# Minibinder design against a DUF4259 domain-containing protein

The target is a DUF4259 domain-containing protein from a Gammaproteobacteria bacterium.

Target sequence: MSGVGSWDPEASAIDDELLGQLMAVREQLEDSDLGLEPEVVTRLAGCMRSGAEAWQDAAAAHDDEELVTLIQVLTVAEAKLQGCEAGAQSPVIALAAELRRRHAYPDDLTAWIKAHTTNRFLPHGSLLDKL

Starting binder sequence: SNKILELLQKFYEKLMEHIFTHRDTPENRKKLREIIRKELEKLRKEVKKEGVKAEELLKAIDKFDKEIENANHSEMLEKFFDMAEEIYNILRN

All structures and outcomes here are computational predictions, evaluated at the binding interface rather than measured.

1. M16F/F81W is predicted to be harmful, and the starting design remains the current lead. F16 fills out a faint contact with target F121, L122 and P123, while W81 adds target H124 and L131 to its neighbors. However, binder Y12 loses its hydrogen bond to target K130, and binder A84 and Y88 lose hydrophobic contacts. The added bulk may disturb the surrounding fit, though neither edit is isolated.

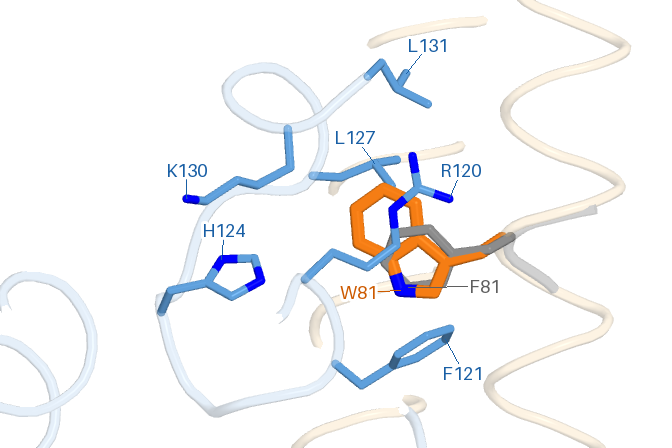
F81W with target R120, F121, H124, L127, K130 and L131, showing the old side chain in gray, the new one in orange and target residues in blue. Dashes in these pictures mark polar contacts in a single prediction; the text counts only contacts that most of the models share.

2. Q9E/D24Y increases predicted affinity and becomes the current lead. E9 hydrogen-bonds to the backbone of target L128 as well as L127. In the binder's loop, D24 only grazed target A52, whereas Y24 lies against A52 and Q56 and bonds to Q56 through its backbone. A ring plausibly covers this surface better than a short acid, but the two edits share the credit.

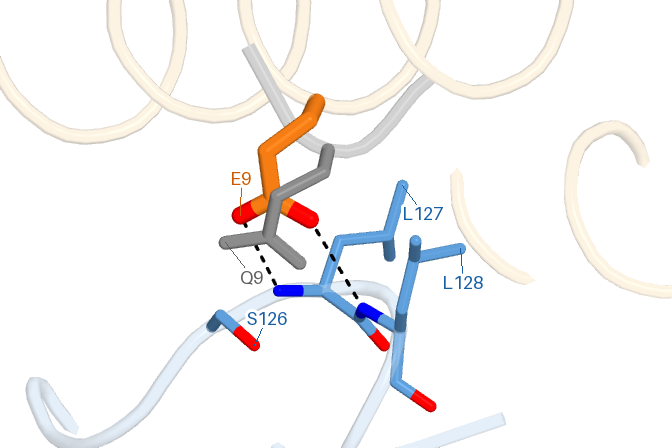
Q9E beside target S126, L127 and L128.

3. L8A/F81Y scores below the current lead, and both edits are dropped. Binder position 8 only brushes target L127 with either side chain. Y81 gains a hydrogen bond to the backbone of target R120 but gives up the contact F81 made with L127. That may be a poor trade, although shrinking L8 could also weaken the binder's own packing.

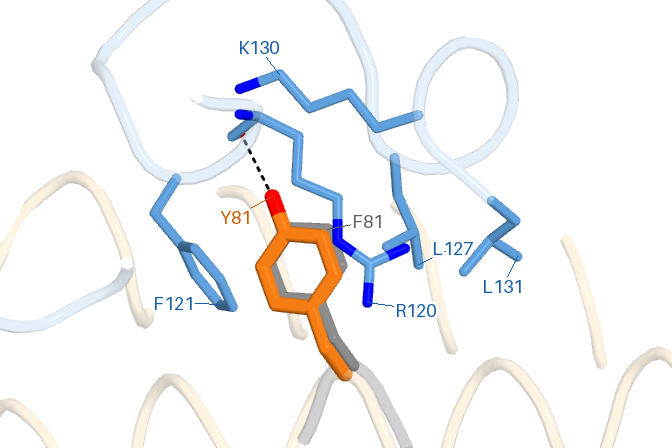
F81Y among target R120, F121, L127, K130 and L131.

4. T21S/R23Y is expected to help, and both edits carry forward. Binder R23 placed a positive charge near target R101. Y23 instead rests against R101 and Q56 and hydrogen-bonds to target D57, while binder H22 gains a backbone hydrogen bond to R101. S21 gives up the threonine's contact with target R100. Relief of charge repulsion is a likely explanation, though the edits are not tested apart.

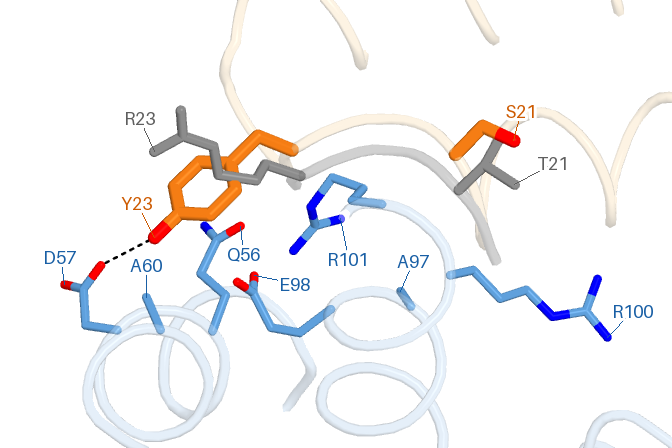
R23Y and T21S near target Q56, D57, A60, A97, E98, R100 and R101.

5. With Y12L, predicted affinity decreases sharply, and the edit is rejected. Leucine still meets target L127 but cannot make the tyrosine's hydrogen bond to target K130. Binder E9 also loses its bond to the target L128 backbone, and binder F20 rearranges its contacts. This single edit suggests that hydrophobic contact alone is insufficient here, and that the tyrosine's reach and hydroxyl help position the first helix.

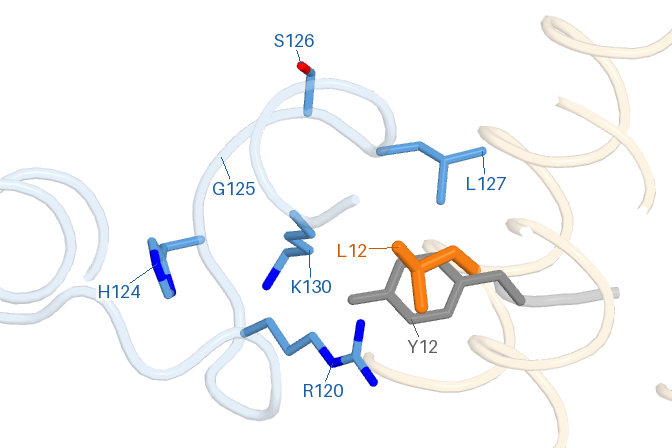
Y12L with target R120, H124, G125, S126, L127 and K130.

6. I19M/Y24F is predicted to be harmless but no improvement, so the current lead stands. M19, like the isoleucine, only skims the target. F24 retains the contacts with target A52, E53, Q56 and A94, adds A97, and keeps the backbone hydrogen bond to Q56. The hydroxyl of Y24 therefore appears dispensable.

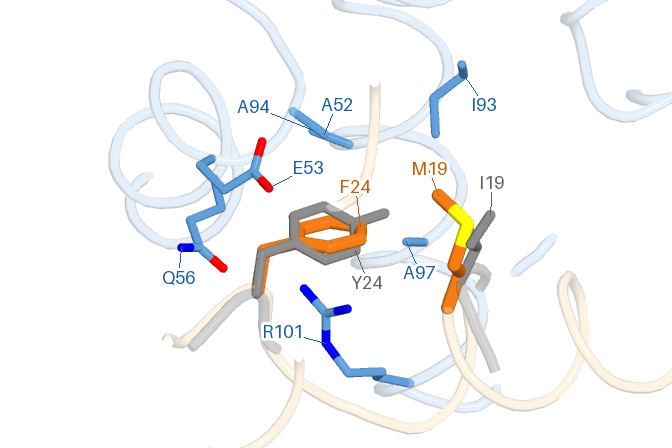
Y24F and I19M near target A52, E53, Q56, I93, A94, A97 and R101.

7. F20L gives a better predicted binder and becomes the current lead. L20 keeps the contacts with target A96, A97, R100 and P123 and lets go of I93, while binder M16 settles against P123. The patch is formed largely by small side chains and may seat a leucine more comfortably than a rigid ring.

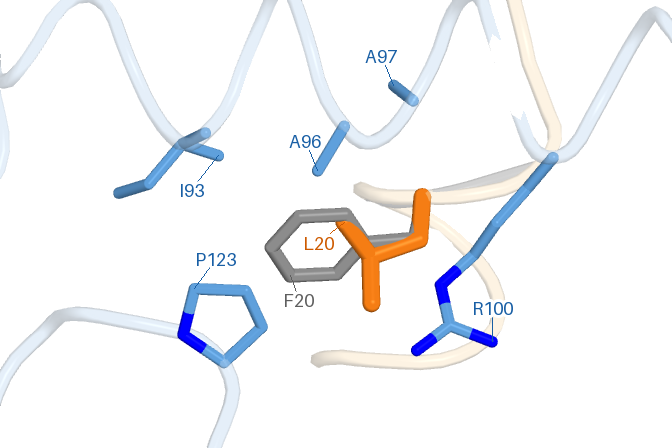
F20L against target I93, A96, A97, R100 and P123.

8. L8Q/L77A scores far below the current lead and is discarded. The complex is not placed reliably, so new contacts cannot be read. Previously, binder L77 lay against target A88 and F121, and L8 had only slight contact with target L127. Removing both leucines could undermine the interface, the binder's core or both.

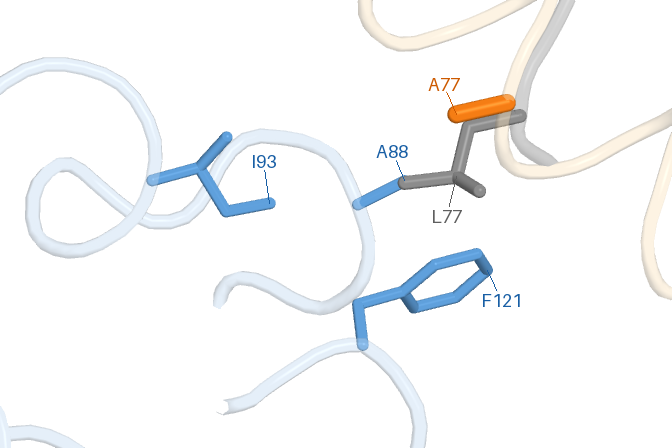
L77A with target A88, I93 and F121.

9. R29Q/E85P is expected to hurt and is not kept. Binder R29 loses its salt bridge to target E53, and binder E85 loses its own to target R120. P85 touches target L131, but binder A84 no longer does. Proline also lacks the backbone NH needed within a helix, so distortion of the fourth helix may add to the cost.

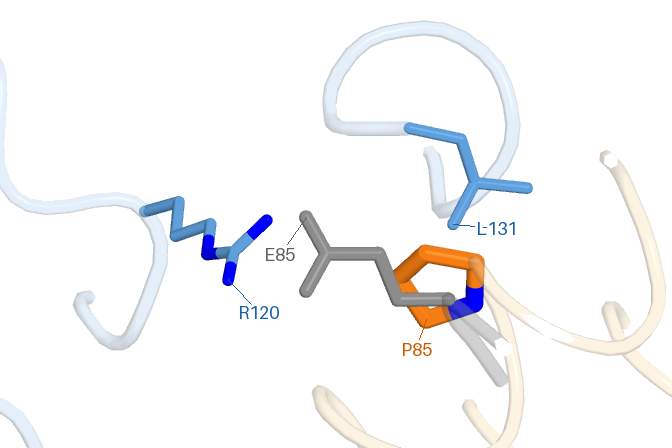
E85P beside target R120 and L131.

10. Predicted affinity falls with E9D/Y24E, leaving the current lead in place. The shorter D9 retains a hydrogen bond to the target L127 backbone but loses the bond to L128 and the packing along S126 and L127. E24 gives up the ring's packing with target Q56 and A94 and brings a negative charge close to target E53. That repulsion is a plausible cause, although both edits shed contacts.

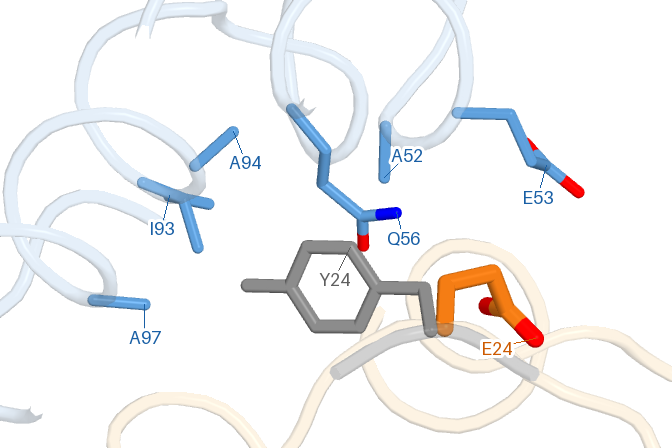
Y24E near target A52, E53, Q56, I93, A94 and A97.

11. F80D/Y88A is a much poorer predicted binder and is rejected. D80 loses the phenylalanine's contact with target L127, and the alanine at binder position 88 hardly reaches target L131. Binder Y12 also loses its bond to target K130, and binder M16 and L20 leave target P123. Stripping these rings from beside the target's leucines appears to unsettle the wider interface.

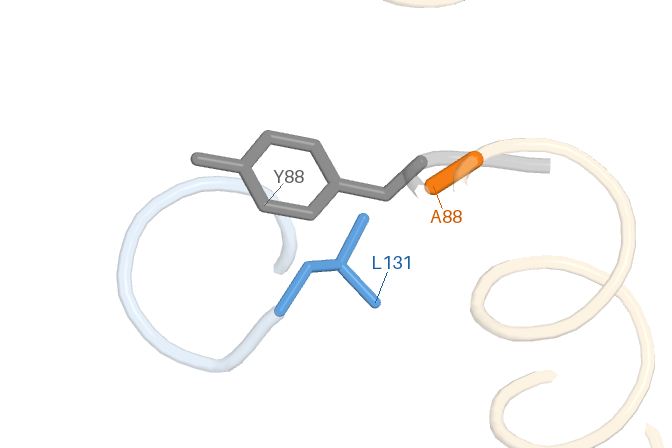
Y88A beside target L131.

12. L5G/R29W scores level with the current lead and is not adopted. G5 loses contact with target L128, and W29 finds no lasting replacement for the salt bridge to target E53. Binder Y88 picks up L128, which may compensate. Neither original contact seems essential.

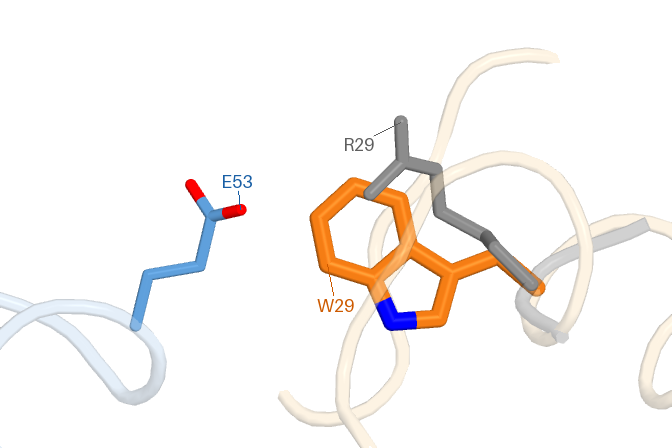
R29W near target E53.

13. E9S leaves predicted affinity about unchanged, and E9 stays. Serine only grazes target L127 and L128, giving up the glutamate's hydrogen bonds to their backbone. Those bonds apparently add little overall. This points toward D24Y as the useful edit in candidate 2, and toward Y24E as the costly one in candidate 10, without proving either.

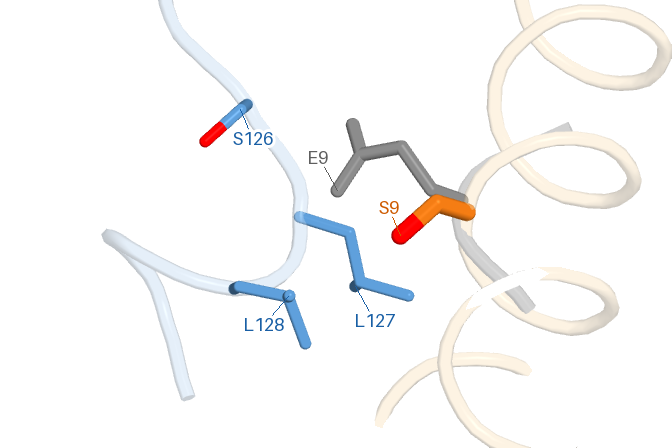
E9S beside target S126, L127 and L128.

14. E78I/F80I is predicted to be very harmful and is dropped. I78 touches target A88 in place of F121, and I80 loses the contact with target L127. Both candidates that replace binder F80 lose this contact and fare very poorly. That suggests the ring matters, although each carries a second edit.

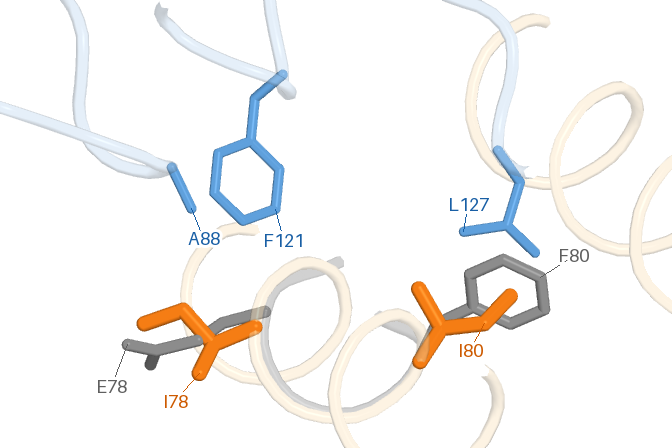
E78I and F80I with target A88, F121 and L127.

15. Y12L/S74F greatly decreases predicted affinity, and neither edit is kept. L12 again lacks the hydrogen bond to target K130. F74 contacts target A52, A88 and I93 but loses the serine's bond to the A88 backbone. Y12L alone produces a large drop, so the effect of F74 is unclear beyond its failure to rescue the design.

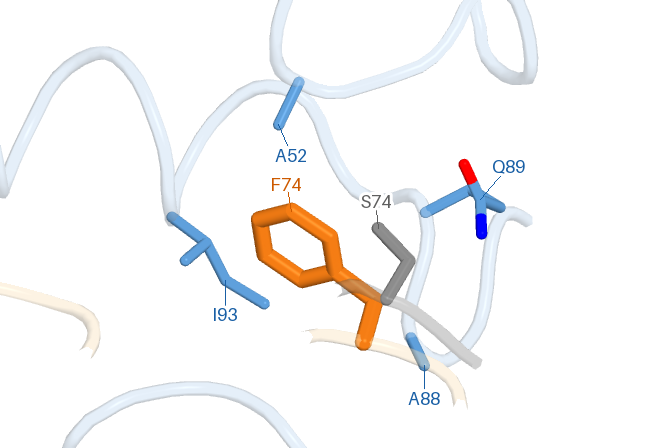
S74F among target A52, A88, Q89 and I93.

16. L20V is expected to hurt, so L20 remains. Valine still touches target A97, R100 and P123 but no longer reaches A96. It is probably too short to fill the site, and its branching next to the backbone also suits a helix less well.

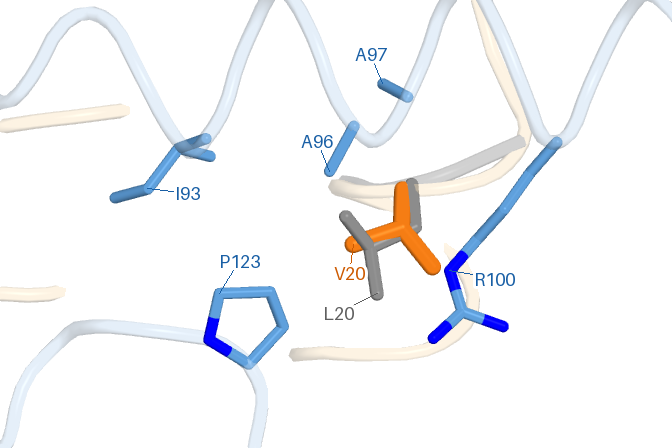
L20V against target I93, A96, A97, R100 and P123.

17. R29A is predicted to be harmless, with no gain to carry forward. The salt bridge to target E53 disappears and nothing replaces it. Together with candidate 12, this suggests that the bridge is expendable and that E85P is the likelier problem in candidate 9.

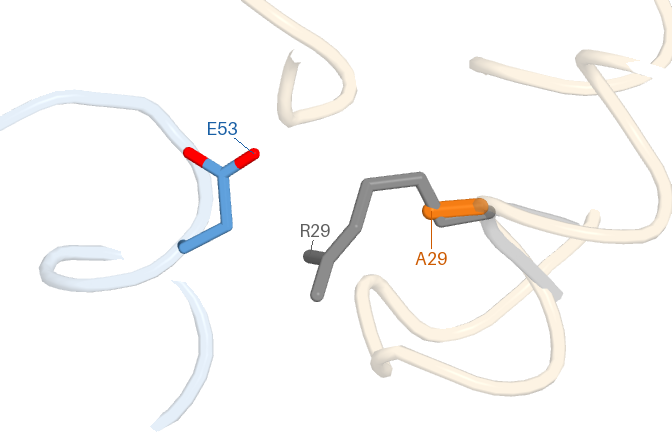
R29A near target E53.

18. L5Y/S74Y is a poorer predicted binder than the current lead and is set aside. Y5 touches target L128 as the leucine did. Y74 keeps contact with target A88 and Q89 and adds G51, but loses the hydrogen bond to the A88 backbone. A small polar residue may suit this target loop better, though the edit at position 5 could also contribute.

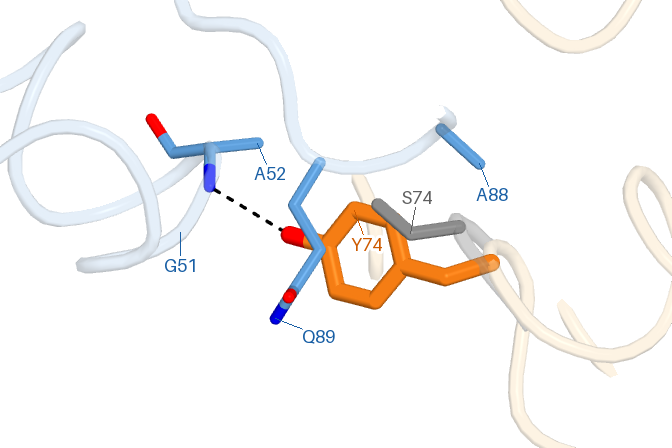
S74Y near target G51, A52, A88 and Q89.

19. E6K/L20F scores below the current lead and is rejected. Binder position 6 makes no lasting target contact with either charge. F20 regains target I93 while keeping the leucine's other neighbors. The outcome agrees with candidate 7, where leucine is favored even though phenylalanine touches more of the target.

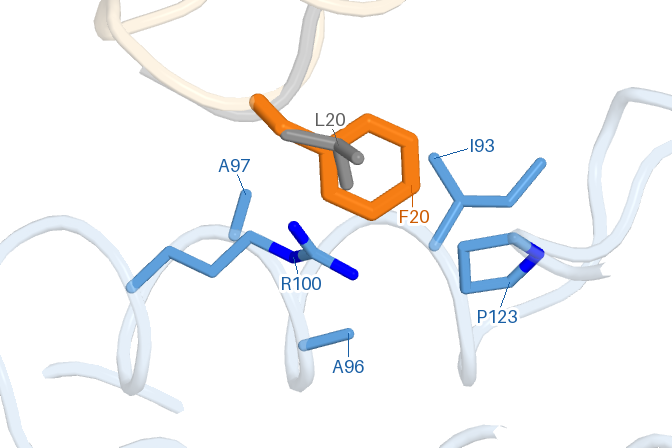
L20F against target I93, A96, A97, R100 and P123.

The best design overall is candidate 7, which carries Q9E/F20L/T21S/R23Y/D24Y. It is a far better predicted binder than the starting design, and its interface is modelled with confidence.

Final binder sequence: SNKILELLEKFYEKLMEHILSHYYTPENRKKLREIIRKELEKLRKEVKKEGVKAEELLKAIDKFDKEIENANHSEMLEKFFDMAEEIYNILRN

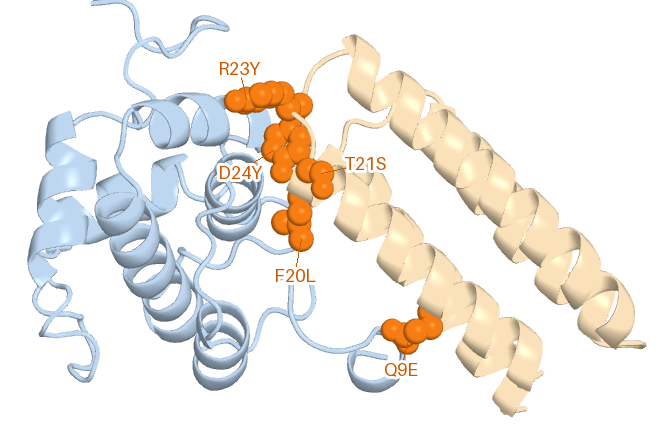
The whole final complex, with the target in pale blue, the binder in pale orange and the side chains that differ from the start as orange spheres.

The predictions favor a binder that covers the target's hydrophobic stretch around F121, L127 and L131 with well-fitted side chains. The clearest requirement is tyrosine at binder position 12, contacting target L127 and hydrogen-bonding to K130. On the fourth helix, paired edits support keeping L77, F80, F81 and Y88, along with E78 beside target F121 and E85 opposite target R120. Binder S74 appears suited to bonding with the backbone of target A88.

At binder position 20, the predictions favor leucine over both phenylalanine and valine for the patch formed by target A96, A97, R100 and P123. In the adjoining binder loop, they favor tyrosine at position 23 against target R101, and either tyrosine or phenylalanine at position 24 against target A52 and Q56. Binder positions 5, 9, 19 and 29 tolerate at least some substitutions.

The predictions argue against placing a positive charge beside target R101 or an acid beside target E53, putting proline at binder position 85, and removing large hydrophobic side chains from the fourth helix. Added bulk also deserves caution, since larger rings at binder positions 16, 74 and 81 gain contacts only in candidates with lower predicted affinity.